# Designing a minibinder against lysin

Lysin target sequence: MAVNINHVIGWFDTRKGNVTYSMYGSRNGTDGTADCSGSITQAIRDAGGKAYNYLYSTVTLAPYLAVNGFKRIAKNQDWDAQAGDIVMMSWGNDMASSGGAGGHVGIMKSPTEFISCDYWTGGQQGTAISEHQWEDYYATEVAKGLQYVEVWRLVGGPISASDVKVPVSGSVDQVLNVGEHFKGLPAYRVDRFEYVNNVEQVISYKLANGGHSEEFDWTNNGLGILSIDKVDENGNLVEDQRIDVGDYFRLHSDRIEVVDVDPATNGVAFGTRYGNIWASAESLTEVE

Starting binder sequence: MSEEEKEVLREALEEFEEYLFNEARRIAEEEGIEYATQSDLRQIIYDHLGESFEQYRELEEYL

The predicted pose of the binder on its target:
């Protein structure tokens, strides 16, 4: 799979006039709202990029760019801009300090024209996607305290359109159907144990790395303590299989059947002894 | 599997899990381990009941 950079740019062009800025909605345009980094994440995904676990922020976007074949080509310096360059900005000293309102990201449409999902109009309905001459935009934002810019470019260039899903307005990527099988659920950390019928068989958990999303991928049902393997924080199996609160684990099975789907949330369910558990289909791999 | 067949399997797996933990408790008593926790029992299952454990996990994949 490879990203078609023209389709990344096209994601914005096709939605111009129809998106309202919000950090609290869908972030990817599916409810008519998006933010700067949510839009870039979704545009790359729709253009043939890898599935994402959540809509990245300016703090967390660079690894997603890297796994999709982008390389950082400029760091706080002028560059020979071209269409497709992803421009990341921070009002702090680096992208790690760009949290909340302290960061911005967009894409060059040409050597001089920048497009992004932004707050330029103060959130007026339908106006979030706007185009600017980059030099004017940059000068304006430097006057407002912009301190850091880095630029990422797709190495190897665009691939044929046949490898790219046709962009649709904010669709969630659903790749699994009932009766299909998957692997690739992430490692989790034990939050607490719960008892079912006076037996400690059910684990509640949170994402191991504190994930960007605040929502659990799992429903009210827990996992059986025998269904999991204890791992270290890097996902490697450990010899001491005693498991307690704060330990890391992963599902033992690499072949899990989808028993239900929810296209609105890009969710899949799988069965356990305690009932169905829901998880995000993002980053899951279909298996035989 | 039909939902009815899956429910039968869930019941069977519940009994199988109870068997594994009861055997682990018996092993703990034989080894002089007092007040074995669920974490201790899980380790005993890994160390001493591996064949039954793998069969349990195989069946669970049909849910």

All structures and effects described here come from comparing computer predictions, not from measurements.

## Contacts along both helices

Q: What does Val8Asn + Asp40Lys + Arg42Lys do to the starting binder?

A: Predicted binding is stronger, and all three substitutions carry forward. On helix 1, Val8 has no lasting contact, whereas Asn8 hydrogen-bonds to the backbone of target Phe70 and rests against target Lys71 and Trp152. Binder Glu11 and Glu15 gain salt bridges to target Arg72 and Lys75. On helix 2, Lys40 gives up a salt bridge to target Arg242, and Lys42 keeps only some of arginine's hydrogen bonds. The helix 1 gains may outweigh these losses.

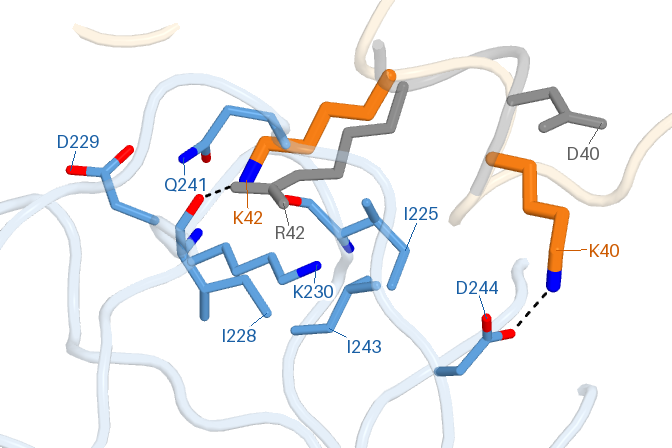
Arg42Lys and Asp40Lys near target Ile225, Ile228 and Gln241, with the old binder overlaid on the new pose (old side chains gray, new orange, target blue). The close-ups each come from a single predicted structure, whose polar contacts are dashed; the text goes by what most predictions agree on, which may be fewer bonds.

Q: How does Phe16Ala + Glu54Gln + Tyr62Glu compare with the best design so far?

A: It is expected to reduce affinity greatly. All three positions lose their target partners: Thr60 and Pro63 for binder Phe16, Asn53 and Tyr54 for binder Glu54, and Lys50 and Val67 for binder Tyr62. Removing two aromatic rings probably leaves nonpolar surface uncovered.

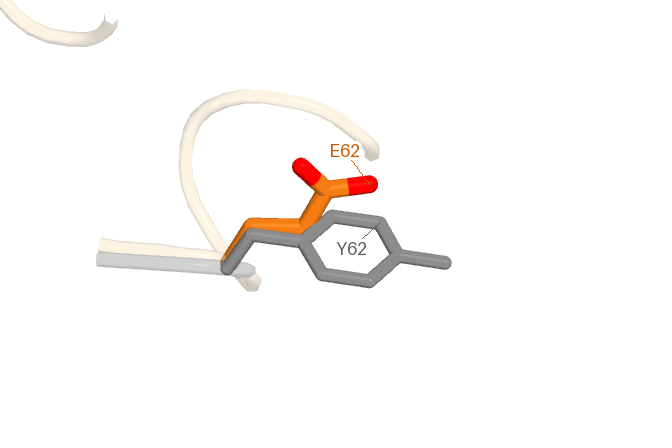
Tyr62Glu, with the old binder overlaid on the new pose and no target residue near enough to draw.

Q: What follows from Gln43Phe + Glu51Lys + Leu59Ser?

A: Predicted binding is far weaker, and the binder cannot be placed reliably. Beforehand, binder Gln43 hydrogen-bonds to the backbone of target Gln241, binder Glu51 touches target Tyr54, and binder Leu59 nestles among target Tyr56, Pro63, Tyr64 and Val67. A phenyl ring cannot supply that hydrogen bond, and serine may be too small and polar for the hydrophobic patch.

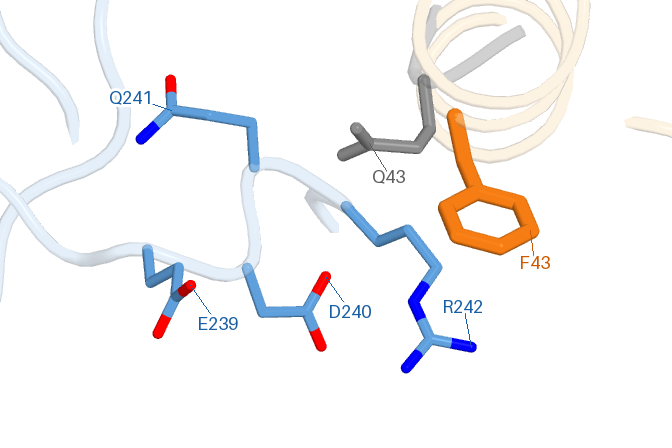
Gln43Phe beside target Asp240, Gln241 and Arg242.

Q: What about Lys6Ile + Tyr62Trp + Leu63His, near the binder's ends?

A: This design is computed to be highly unfavorable, with no dependable structure. In the best design so far, binder Lys6 grazes target Val259, binder Tyr62 lies against target Lys50 and Val67, and binder Leu63 meets target Thr272. The bulkier tryptophan might fit poorly, but its effect is not isolated.

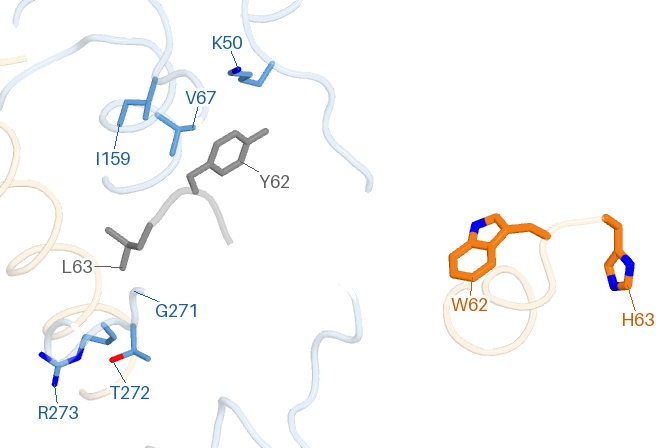
Tyr62Trp and Leu63His overlaid on the earlier pose, near target Lys50, Val67 and Thr272.

## Around target residues 50 to 67

Q: How does the binder respond to Phe16Leu + Glu54Gln?

A: The pair is expected to enhance affinity and is kept. Leu16 retains contact with target Thr60, though not Pro63. Gln54 still leans on target Tyr54 but loses glutamate's hydrogen bonds, while binder Gln55 gains one to target Thr60. Because Glu54Gln also accompanies Phe16Ala + Tyr62Glu, that earlier loss more likely stems from one or both of those substitutions.

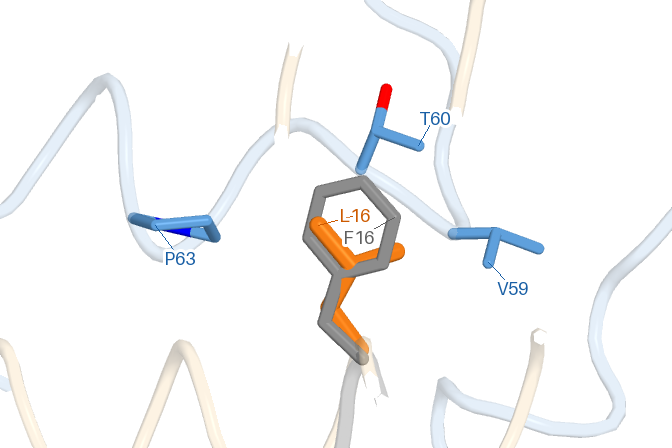
Phe16Leu beside target Val59, Thr60 and Pro63.

Q: What is the effect of Leu59Met + Tyr62Phe?

A: Modelled binding weakens. Met59 still reaches target Pro63 and Val67 but loses target Tyr56 and Tyr64. Phe62 keeps target Lys50 and Val67 but loses Ala161. The patch may prefer a branched side chain at binder position 59, or the hydroxyl of Tyr62 may matter.

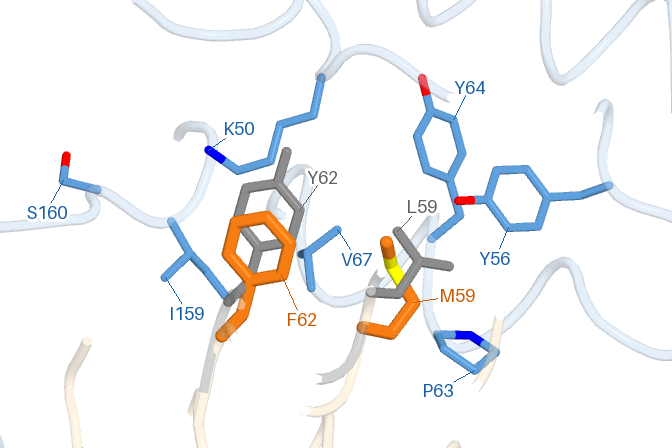
Leu59Met and Tyr62Phe among target Lys50, Tyr56, Pro63, Tyr64 and Val67.

Q: Where does Gln54Tyr + Gln55His + Tyr62Met lead?

A: To much weaker predicted binding. Binder Tyr54 adds a hydrogen bond to target Asn53, but His55 loses glutamine's bond to the backbone of target Leu55. Met62 retains only target Val67. A flexible methionine may cover this surface less well than a ring, although these modest changes hardly explain so large a drop.

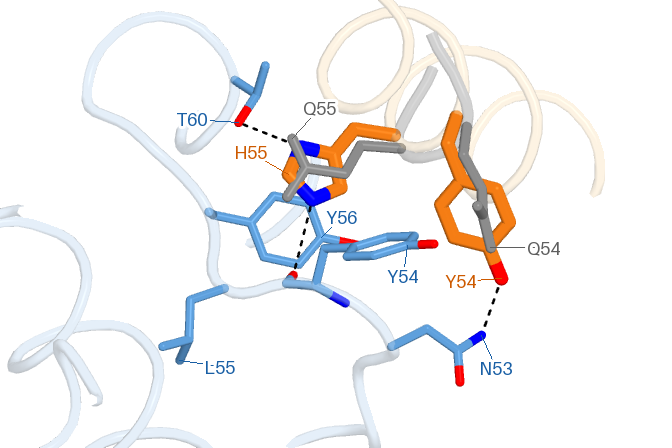
Gln55His and Gln54Tyr near target Asn53, Tyr54, Leu55 and Thr60.

## The middle of helix 1 and sites on helix 2

Q: How does Glu14Trp + Glu15Tyr + Gln54Asn fare?

A: Expected affinity falls sharply. Trp14 touches target Arg273, as glutamate does. Tyr15 trades salt bridges with target Arg72 and Lys75 for a hydrogen bond to Lys75, and the shorter Asn54 scarcely reaches target Tyr54. Losing the acid opposite two basic residues is a plausible cause.

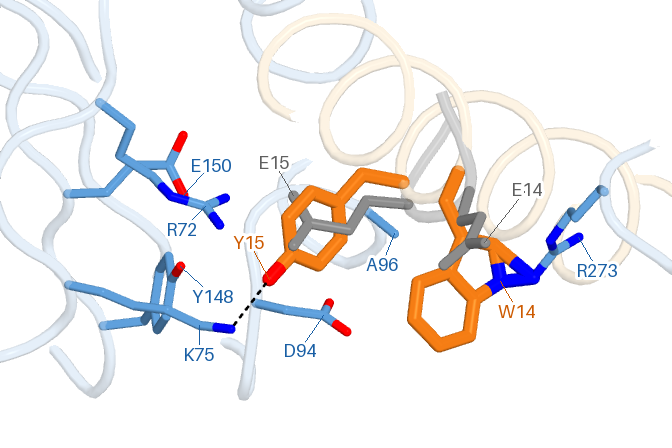
Glu15Tyr and Glu14Trp with target Arg72, Lys75 and Arg273.

Q: What happens with Leu20Thr + Leu63Gln?

A: The pair is computed to be strongly unfavorable, leaving the binder's placement uncertain. Beforehand, the two leucines only brush target Leu226 and Glu257, respectively, so direct contacts do not explain the result. Threonine's lower helix propensity could contribute.

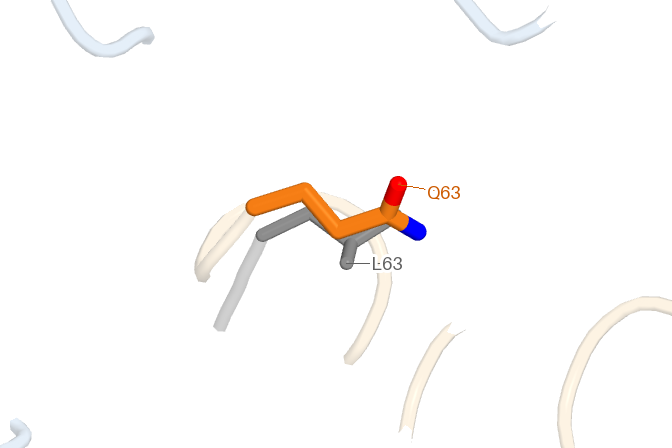
Leu63Gln overlaid on the earlier pose, with no target residue near enough to draw.

Q: What does Tyr19Leu + Lys40Gln bring?

A: It is expected to reduce affinity substantially. Like tyrosine, Leu19 contacts target Val59 and Ala96, and Gln40 removes a positive charge near target Arg242, which would ordinarily help. The contacts offer no clear explanation.

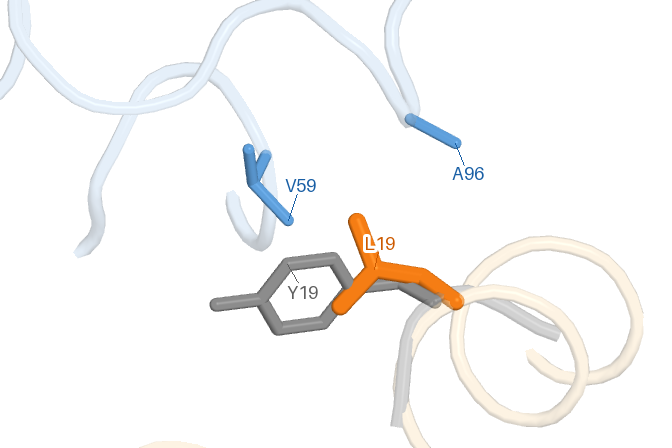
Tyr19Leu beside target Val59 and Ala96.

## Helix 2 near target Leu226 and Ser227

Q: What is the result of Ile45Leu + Tyr56Asn?

A: Predicted binding is much weaker, and no trustworthy arrangement emerges. In the best design so far, binder Tyr56 rests on target Leu226, which binder Ile45 only skims. A small, polar asparagine would probably cover that leucine poorly.

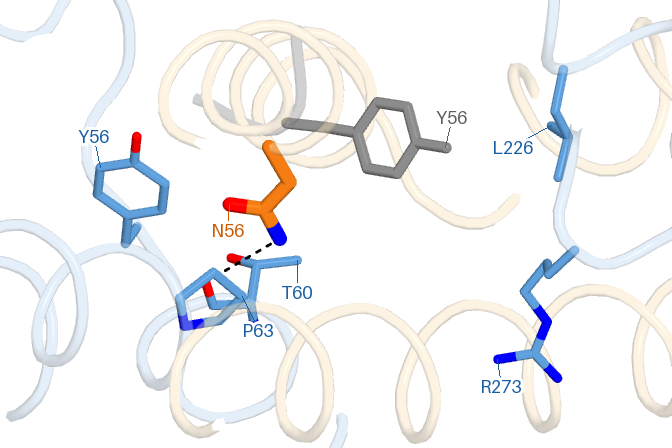
Binder Tyr56Asn near target Pro63, Leu226 and Arg273.

Q: How does Leu59Thr + Glu60Ala turn out?

A: It is computed to be favorable and becomes the best design so far. Thr59 keeps target Tyr56, Pro63 and Val67 while losing Tyr64, and Ala60 gives up a hydrogen bond to target Ser227. Elsewhere, binder Leu16 reaches target Pro63, and binder Lys42 and Glu58 gain hydrogen bonds to target Gln241 and Tyr56, respectively. The smaller side chains may let the helices settle better, with threonine offering a branch that serine and methionine lack.

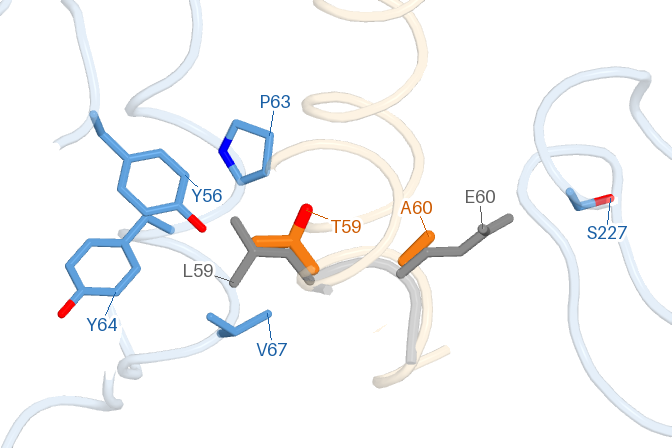
Leu59Thr and Glu60Ala with target Tyr56, Pro63, Val67 and Ser227.

## Charged and polar contacts

Q: What comes of Glu17Arg + Gln38Met + Leu63Val?

A: Expected affinity declines. Binder Glu17 forms a salt bridge with target Arg273 and a hydrogen bond with target Tyr274. Arg17 loses both and probably repels Arg273. Met38 preserves contact with target Glu200, while Val63 lets go of target Thr272.

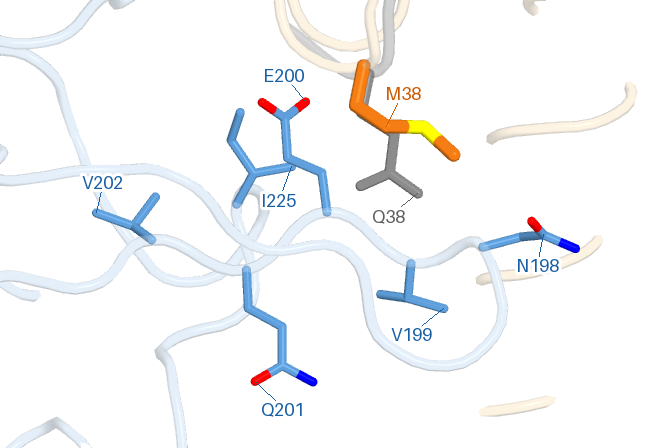
Gln38Met near target Val199, Glu200 and Ile225.

Q: And Glu15His + Arg57Tyr?

A: Predicted binding drops steeply, with no reliable model of the complex. Histidine removes the acid that pairs with target Arg72 and Lys75. Binder Arg57 forms a salt bridge with target Asp229 and hydrogen-bonds to target His252 and the backbone of Leu226 and Ile228. Tyrosine, uncharged and with a lone hydroxyl, is unlikely to rebuild this network.

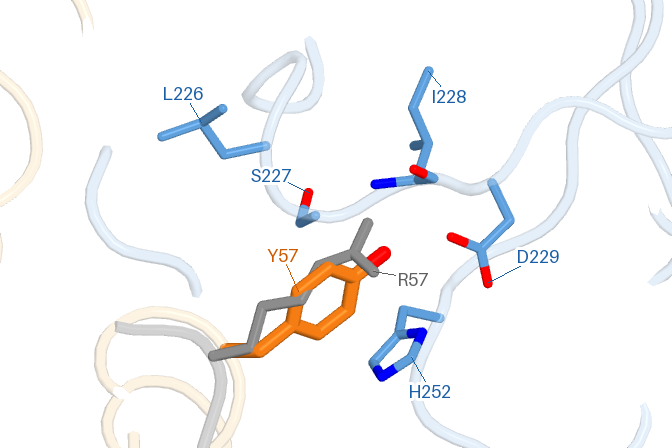
Arg57Tyr overlaid on the earlier pose, near target Leu226, Ile228, Asp229 and His252.

Q: What does Glu11Thr + Phe21Tyr + Glu58Asp change?

A: The combination is computed to be unfavorable. Thr11 loses the salt bridge to target Arg72, and Tyr21 keeps target Leu226 but not Ile225. The shorter Asp58 hydrogen-bonds to target Asn53 but no longer to target Tyr56. Any of these losses could contribute.

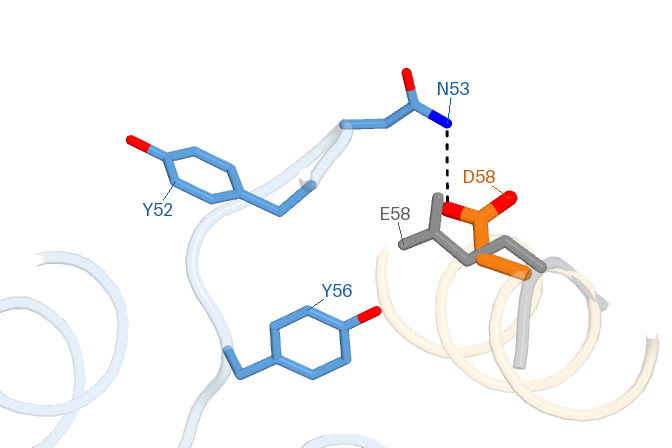
Glu58Asp beside target Tyr52, Asn53 and Tyr56.

## The whole interface

The best design overall carries Val8Asn + Phe16Leu + Asp40Lys + Arg42Lys + Glu54Gln + Leu59Thr + Glu60Ala. Its predicted binding is far stronger than the starting binder's, and its interface is modelled with confidence.

Final sequence: MSEEEKENLREALEELEEYLFNEARRIAEEEGIEYATQSKLKQIIYDHLGESFQQYRETAEYL

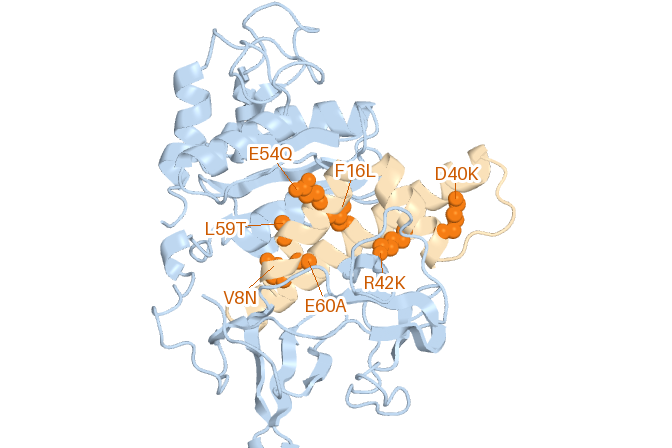
The final complex, with the target pale blue, the binder pale orange and the substituted side chains as orange spheres.

Because the substitutions come in groups, single-position preferences are inferences. On helix 1, the predictions favor glutamates at 11, 15 and 17, facing target Arg72, Lys75 and Arg273. They also favor Asn8 for bonding to the target backbone, and Leu16, Tyr19 and Phe21 for covering nonpolar surface.

On helix 2, they favor hydrogen-bonding side chains with enough reach: Lys42, Gln43, Gln55, Arg57 and Glu58. Binder Tyr56 and Tyr62 supply rings against target Leu226 and Val67, respectively, and the compact pair Thr59 and Ala60 suits the stretch between them.

The predictions argue against removing or reversing the charge of those helix 1 acids, putting rings in place of binder Gln43, Gln55 or Arg57, shrinking position 16 to alanine or 59 to serine, and replacing binder Tyr19, Tyr56 or Tyr62.